The binder, an antibody Fv, covered a largely hydrophobic stretch of β-sheet and adjoining loops on the GTP cyclohydrolase 1 feedback regulatory protein of Xenopus tropicalis. All structures and effects on binding were computed, and none was tested by experiment.

Target sequence: MPYVLISTQIRMETGPTIVGDEFSDTQLMAQLEADKRTVLGNNFSEYCVNEPPRVTLNKLEKLGYRVVSMTGVGQTLVWCLHKE

Starting binder: VH: EVQLVESGGGLVQPGGSLRLSCAASGFNPYLDSINWVRQAPGKGLEWVGEIAMRLLRGTTHYAESVKGRFTISRDDSKNSLYLQMNSLKTEDTAVYYCARSGFIVTKESLTYIAMDPWGQGTTVTVSS VL: DIVMTQTPLSLSVTPGQPASISCKSSQSVLNILGRNLLNWVLQKPGQSPQRLIYEASKRDSGVPDRFSGSGSGTDFTLKISRVEAEDVGVYYCMQYFEGSTFGQGTKLEIK

Here is the predicted structure of the unmutated complex.
Amino acid sequence: MPYVLISTQIRMETGPTIVGDEFSDTQLMAQLEADKRTVLGNNFSEYCVNEPPRVTLNKLEKLGYRVVSMTGVGQTLVWCLHKE
Amino acid sequence: EVQLVESGGGLVQPGGSLRLSCAASGFNPYLDSINWVRQAPGKGLEWVGEIAMRLLRGTTHYAESVKGRFTISRDDSKNSLYLQMNSLKTEDTAVYYCARSGFIVTKESLTYIAMDPWGQGTTVTVSS
Amino acid sequence: DIVMTQTPLSLSVTPGQPASISCKSSQSVLNILGRNLLNWVLQKPGQSPQRLIYEASKRDSGVPDRFSGSGSGTDFTLKISRVEAEDVGVYYCMQYFEGSTFGQGTKLEIK
Repeated sequence: MPYVLISTQIRMETGPTIVGDEFSDTQLMAQLEADKRTVLGNNFSEYCVNEPPRVTLNKLEKLGYRVVSMTGVGQTLVWCLHKE
Repeated sequence: EVQLVESGGGLVQPGGSLRLSCAASGFNPYLDSINWVRQAPGKGLEWVGEIAMRLLRGTTHYAESVKGRFTISRDDSKNSLYLQMNSLKTEDTAVYYCARSGFIVTKESLTYIAMDPWGQGTTVTVSS
Repeated sequence: DIVMTQTPLSLSVTPGQPASISCKSSQSVLNILGRNLLNWVLQKPGQSPQRLIYEASKRDSGVPDRFSGSGSGTDFTLKISRVEAEDVGVYYCMQYFEGSTFGQGTKLEIK
């Protein structure tokens, strides 16, 4: 089941939007034009786009994804999307 | 399912150091955070700190009472999380629990679970 | 830190009778999405804590429907419609809006 989580912290209007980690589908990350970045002070990576979540959501909708749910924790908003 | 087991407790003198471990099975570092919570003898639960899931950029946060003395870290290759306790005081005597917070993803929902499950705890005694 | 204040700190209840525990937070724990980031946790004697209620009012799996949570913002209540012997323990409210903090606990005993 291809679920995709995207998130943003603090700045919903400008991004960045987090779109994956090192285990994410690399073809999807390329389609989203995401940059892989190492998280400072940790031994893991994330995929990130320099755009607001609205733009990322629109891209994912064009790729056949639909928002299933949205939630938040602290200052972070998280969207869950699914593609049939 | 997530299962958590704490270890590394023991007797230590004031000013000493101790490292606690939280062995996590079924744990997803991307979607799961670990909290450390302690309970002094005969007292209530006190949050100590957390290491956030990778989705939240793996940041650490600490209660004011331990800031600067305690450090939380993780080793995702071993599915283990650690609480390094330095400059220990008698007030740090407690049972220490690790507890998972994280997201559950289904076809219909994204749900945040705060502090479920909990481990069985490990006892730290700080005395002369 | 958000301070959580529970009342009462101790309850002694005849089996089959109701019980009610209040929890007040120093700041609202209602997030921007309209969810109250508050759990109720039970620690039975000699056991680790376990979650009963999440998001103020939602029962965890396996929790009997005699347990109910209510409230919003800063004022929350846990009710047990008919207390049973297995309900003995210490009940904590816990916020997860900003960090995490626990109430002092309410010890429930059977008369």

Binder residues carry the prefix H: (heavy chain) or L: (light chain) and are numbered sequentially along each chain; target residues have no prefix. Each design was made from the template, the best binder up to that point.

## Design 1

H:Leu56→Gln + H:Glu108→Trp + L:Ile32→Tyr gave higher predicted affinity and became the template. In CDR-H2, H:Gln56 gave up packing against Val73 but hydrogen-bonded to Thr76. In CDR-L1, the larger L:Tyr32 rested on Ile10 and Leu77, where isoleucine had only grazed Leu77. Either could have helped, while H:Trp108 in CDR-H3 remained peripheral.

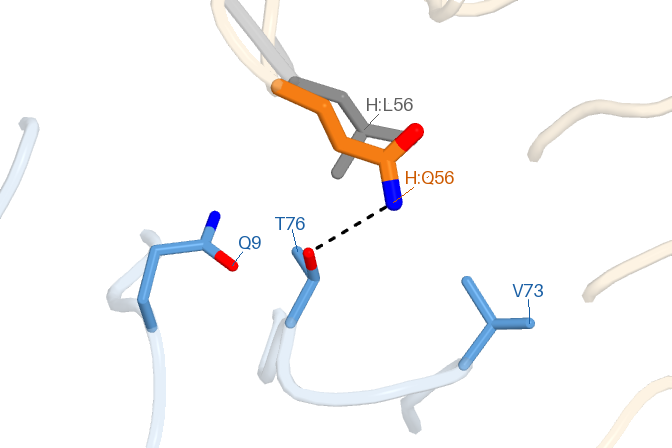
H:Leu56→Gln, with the old side chain gray, the new one orange, and target residues Gln9, Val73 and Thr76 blue. Dashes in these pictures mark polar contacts in a single prediction; only those that persist from model to model count as bonds in the text.

## Design 2

H:Tyr112→Phe left predicted affinity about the same, and the template stood. Both rings lay against Val73, suggesting that this CDR-H3 contact had little need of the hydroxyl.

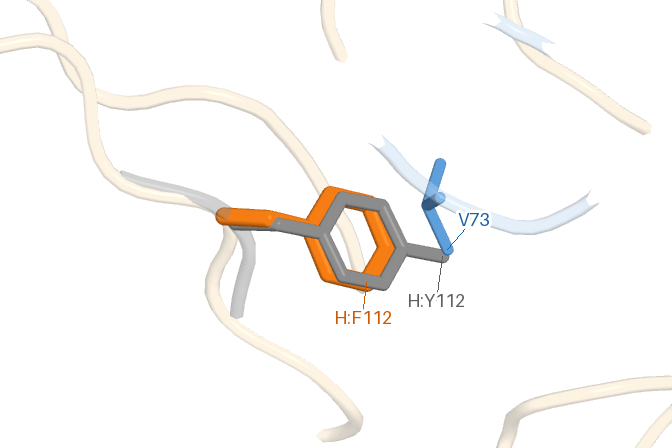
H:Tyr112→Phe beside Val73.

## Design 3

With H:Gln56→Leu + H:Arg57→Phe + L:Phe97→Asn, predicted affinity was higher, and all three changes were carried forward. H:Arg57 had formed a salt bridge with Glu46, but close to the positive Arg37. In a shifted pose, H:Phe57 lay across Ser7, Thr8, Gln9, Ile18 and Thr76, plausibly covering the sheet without that repulsion. H:Leu56 regained Val73, H:Tyr30 reached Ile18 and Gly20, and L:Asn97 in CDR-L3 stayed marginal. No single change could be credited.

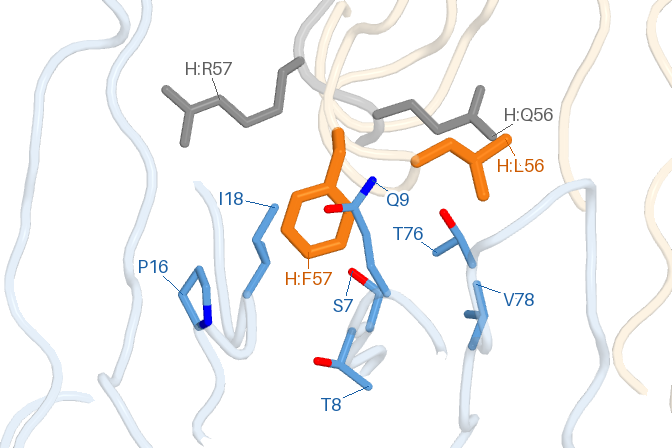
H:Arg57→Phe + H:Gln56→Leu near Ser7, Thr8, Gln9, Ile18 and Thr76.

## Design 4

H:Leu55→Gln + L:Leu33→Gln + L:Glu98→Thr made predicted affinity far lower. H:Leu55 had nestled against Leu5, Ser7 and Val78, and L:Leu33 against Met70 and Thr71, whereas L:Glu98 had only brushed Gln75. Making two hydrophobic contact residues polar was a likely cause, but the new binder could not be placed reliably, so its contacts were unknown.

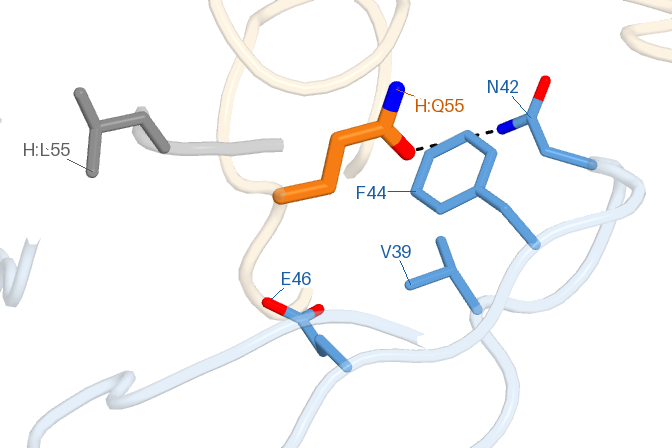
H:Leu55→Gln near Val39, Asn42, Phe44 and Glu46, with the old binder superimposed on the new pose.

## Design 5

For H:Tyr30→Leu + H:Phe57→Arg + L:Tyr32→Ile, predicted affinity was far lower. In CDR-H1, H:Tyr30 had spanned Ile18, Gly20, Asp21 and Phe44; leucine kept only Asp21. The pose shifted, and H:Arg57 returned to Glu46 and Arg37, retaining just Ile18 from the phenylalanine's site. These losses apparently outweighed any benefit from L:Ile32 reaching Leu77.

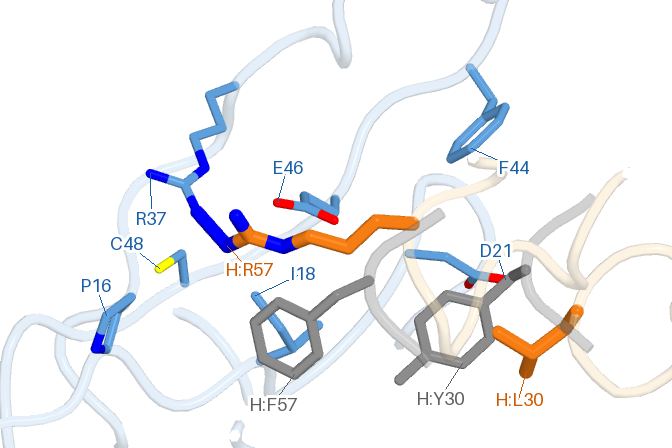
H:Phe57→Arg + H:Tyr30→Leu among Ile18, Asp21, Arg37, Phe44 and Glu46.

## Design 6

H:Tyr30→Asn alone lowered predicted affinity. The short amide merely skimmed Asp21, Phe44 and Ser45. New hydrogen bonds elsewhere, to Asn42 and Gly74, did not compensate, which suggested that the ring's broad packing mattered.

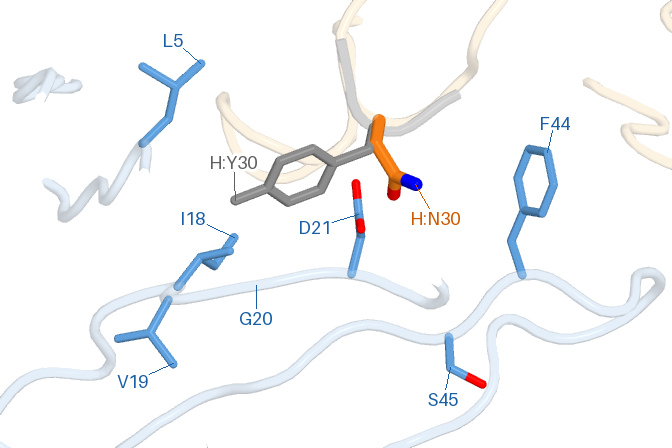
H:Tyr30→Asn near Ile18, Gly20, Asp21 and Phe44.

## Design 7

H:Leu56→Ser + L:Asn31→Gln + L:Arg35→Glu resulted in much lower predicted affinity. H:Ser56 hydrogen-bonded to Thr76 and lost Val73, but glutamine had done likewise in design 1, so that trade alone seemed an insufficient explanation. In CDR-L1, L:Gln31 lost the hydrogen bond to Thr71 and L:Glu35 lost that to the Met70 backbone, probably loosening the light chain's hold.

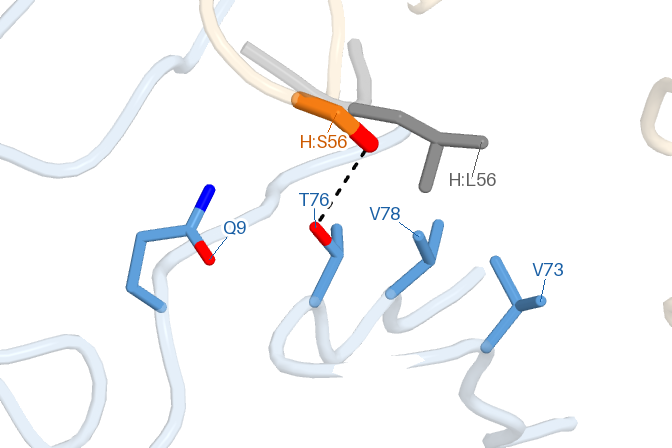
H:Leu56→Ser beside Gln9, Val73, Thr76 and Val78.

## Design 8

After H:Phe57→Arg + H:Val105→Ile + H:Trp108→Asp, predicted affinity was lower. H:Ile105 preserved packing against Tyr3 and Cys80, and H:Asp108 added a hydrogen bond to Tyr3 and a salt bridge with Arg66. However, H:Arg57 left the ring's site for Val39 and Glu46, and H:Tyr30 lost Ile18 and Gly20. Surface salt bridges compete with water and may have been poor repayment for that packing.

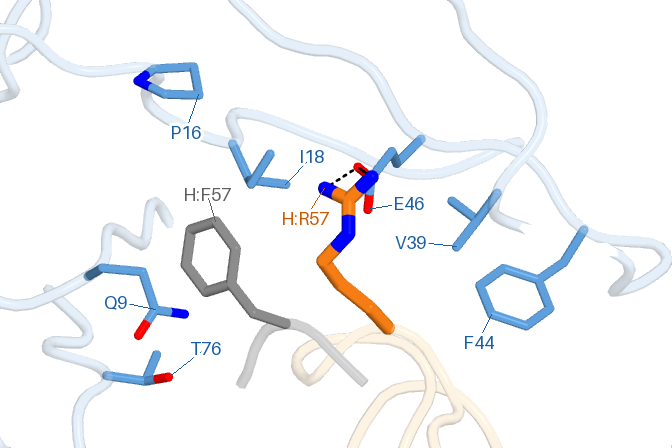
H:Phe57→Arg near Gln9, Ile18, Val39 and Glu46.

## Design 9

L:Leu37→Phe raised predicted affinity and entered the template. At this CDR-L1 position, leucine had scarcely reached Gly72, whereas phenylalanine packed against Val73. The larger hydrophobic side chain probably closed a gap at the interface.

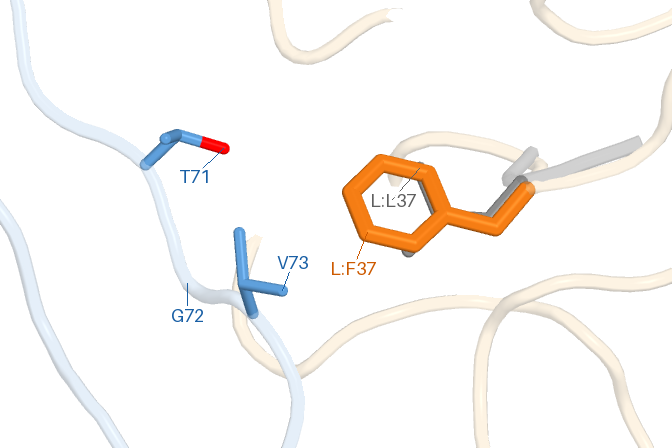
L:Leu37→Phe beside Thr71, Gly72 and Val73.

## Design 10

H:Arg54→Tyr + H:Phe103→Leu + H:Trp108→Gln gave lower predicted affinity. In CDR-H2, H:Tyr54 kept Val39 and Phe44 but exchanged a salt bridge with Glu46 for a hydrogen bond to Asn42. In CDR-H3, H:Phe103 had covered Thr71, Val73 and Val78, and leucine appeared too small to do so. H:Gln108 was as peripheral as tryptophan, making the other changes likelier causes.

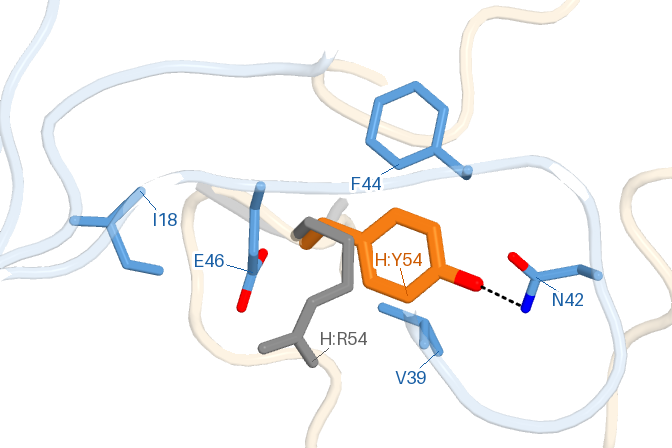
H:Arg54→Tyr near Val39, Asn42, Phe44 and Glu46.

## Design 11

With H:Phe57→Arg + L:Arg35→Ile + L:Phe37→Leu, predicted affinity fell far below the template's. The pose moved, and H:Arg57 again paired with Glu46 beside the like-charged Arg37. L:Ile35 could not supply the side-chain hydrogen bond to the Met70 backbone, and L:Leu37 lost Val73, so both chains probably contributed.

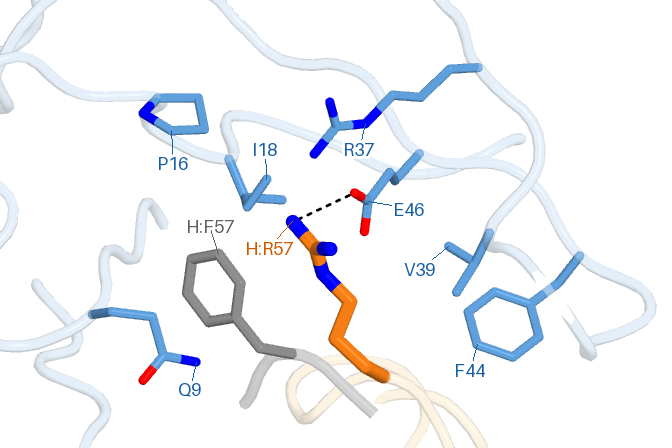
H:Phe57→Arg among Ile18, Arg37, Val39 and Glu46.

## Design 12

H:Phe57→Arg + H:Ser101→Asp + L:Arg35→Gln sharply lowered predicted affinity. H:Arg57 kept Gln9 and Ile18 but approached Arg37 with no offsetting salt bridge, and H:Arg54 lost its own with Glu46. L:Gln35 hydrogen-bonded to Thr71 instead of Met70. Neither serine nor aspartate at H:101 steadily touched the target, although contacts lost by H:Phe103 and H:Leu110 hinted at a disturbed CDR-H3.

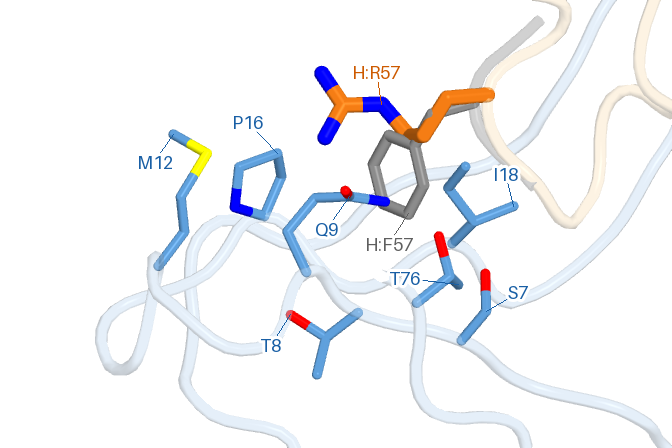
H:Phe57→Arg near Ser7, Gln9, Ile18 and Thr76.

## Design 13

H:Trp108→Glu + L:Tyr32→Ile + L:Arg35→Gln yielded slightly higher predicted affinity and became the template. L:Ile32 sat against Gly72 and Leu77 rather than Ile10, and L:Gln35 again traded the Met70 backbone for Thr71. H:Glu108 hardly met the target. These were exchanges of similar contacts, and none clearly explained the small gain.

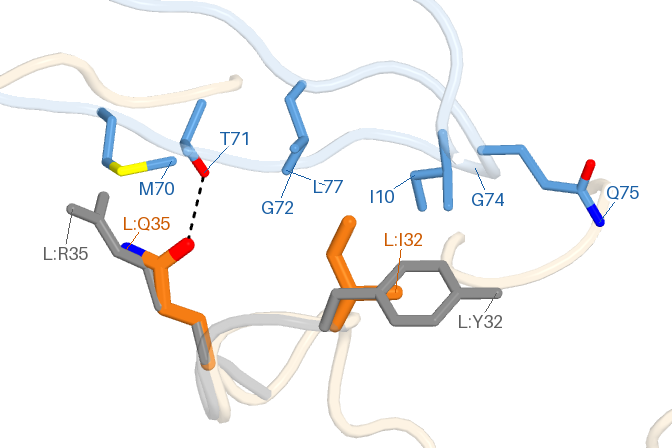
L:Tyr32→Ile + L:Arg35→Gln near Ile10, Met70, Thr71, Gly72 and Leu77.

## Design 14

For H:Leu55→Gln + H:Phe57→Asn + H:Thr106→Phe, predicted affinity was much lower. H:Gln55 hydrogen-bonded to Ser7 but lost Leu5 and Val78, while H:Asn57 only grazed Gln9. H:Phe106 found no stable contact at an already marginal position. The amides seemed poor substitutes for hydrophobic groups on this part of the sheet.

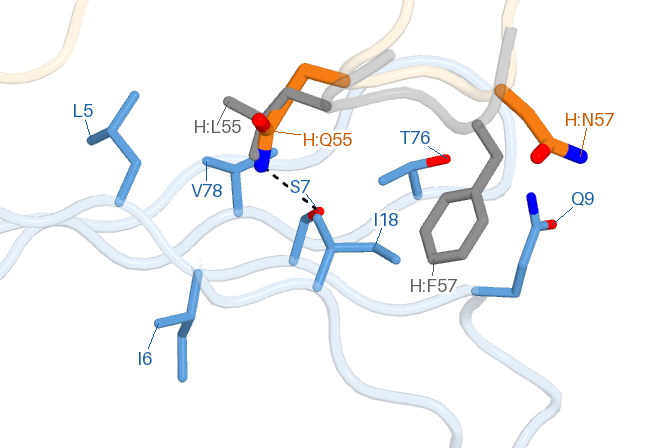
H:Leu55→Gln + H:Phe57→Asn near Leu5, Ser7, Gln9, Ile18 and Val78.

## Design 15

H:Tyr30→Gly led to lower predicted affinity. Removing the side chain erased its packing and its hydrogen bond to the Leu5 backbone. The neighboring H:Leu31 picked up Asp21 and Phe23, apparently too little to replace the ring.

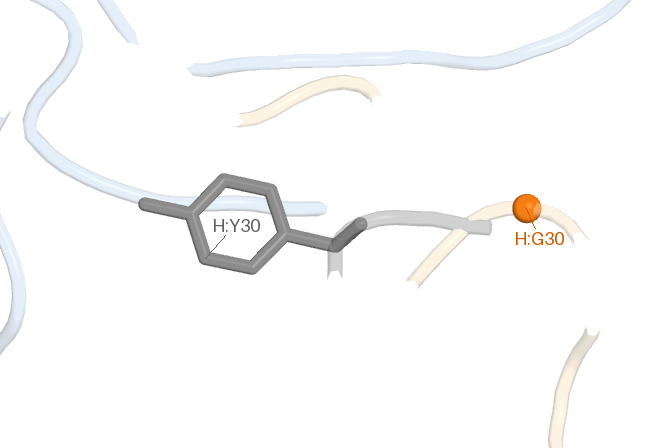
H:Tyr30→Gly, with the old binder overlaid on the new pose and no target residue near enough to draw.

## Design 16

H:Tyr30→Ser + H:Ser109→Leu + L:Phe37→Ile left predicted affinity far lower. H:Ser30 retained only Phe44, L:Ile37 fell short of Val73, and H:Leu109, like serine, just brushed Ser69. The drop was consistent with losing two rings that single changes had already shown to be favored.

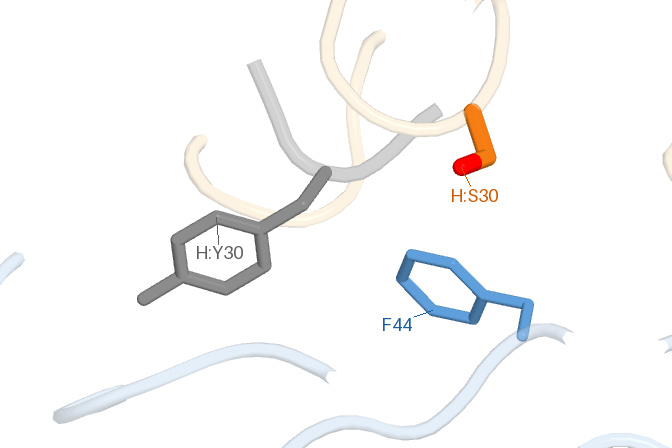
H:Tyr30→Ser beside Phe44, with the old binder superimposed on the new pose.

## Design 17

With H:Leu110→Ile + L:Ile32→Tyr + L:Phe37→Ile, predicted affinity was lower. In CDR-H3, the β-branched H:Ile110 gained Leu5 but lost Val78 and a backbone hydrogen bond to Ser69. L:Tyr32 traded Gly72 and Leu77 for Ile10. Both L:Ile37 and H:Phe103 lost Val73, a plausible part of the cost.

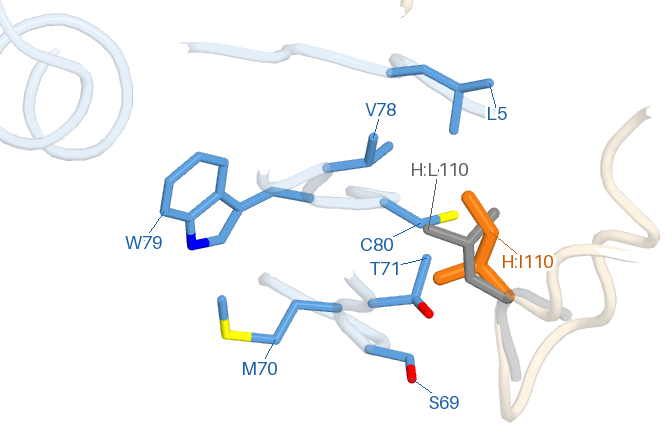
H:Leu110→Ile among Leu5, Ser69, Met70, Thr71, Val78 and Cys80.

## The resulting binder

Design 13 was the best overall, with far higher predicted affinity than the starting binder. It differed by H:Arg57→Phe + L:Arg35→Gln + L:Leu37→Phe + L:Phe97→Asn; every change from design 1 had been reversed.

Final sequence: VH: EVQLVESGGGLVQPGGSLRLSCAASGFNPYLDSINWVRQAPGKGLEWVGEIAMRLLFGTTHYAESVKGRFTISRDDSKNSLYLQMNSLKTEDTAVYYCARSGFIVTKESLTYIAMDPWGQGTTVTVSS VL: DIVMTQTPLSLSVTPGQPASISCKSSQSVLNILGQNFLNWVLQKPGQSPQRLIYEASKRDSGVPDRFSGSGSGTDFTLKISRVEAEDVGVYYCMQYNEGSTFGQGTKLEIK

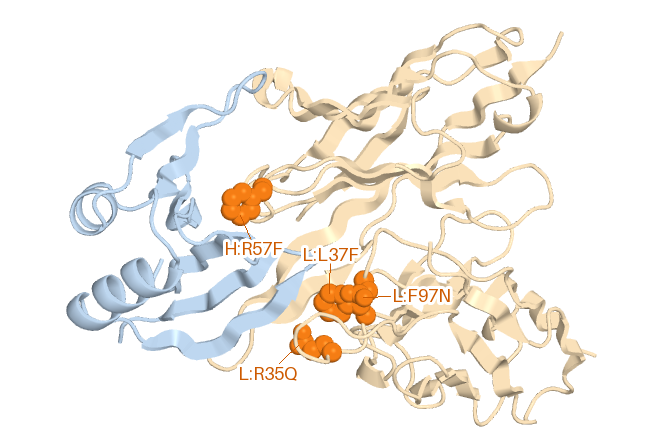
The final complex, with the target pale blue, the binder pale orange and side chains that differ from the start as orange spheres.

## What the target wanted

The predictions favored broad aromatic and aliphatic cover of the sheet. Single changes gave the clearest support to tyrosine at H:30, spanning Ile18 and Phe44, and phenylalanine at L:37, against Val73. Combined changes pointed to phenylalanine at H:57 between Ser7, Ile18 and Thr76, and to H:Leu55, H:Phe103 and H:Leu110 around Val78, with L:Leu33 on Met70 and Thr71. Polar contacts completed the modeled interface: H:Arg54 with Glu46, L:Asn31 with Gly72, L:Gln35 with Thr71, and backbone hydrogen bonds to Tyr3, Ser7 and Ser69.

H:112 accepted either tyrosine or phenylalanine, and H:108 and L:32 appeared tolerant. The predictions disfavored smaller side chains in place of the key rings, polar replacements for H:Leu55 or L:Leu33, and arginine at H:57, even when it formed a salt bridge.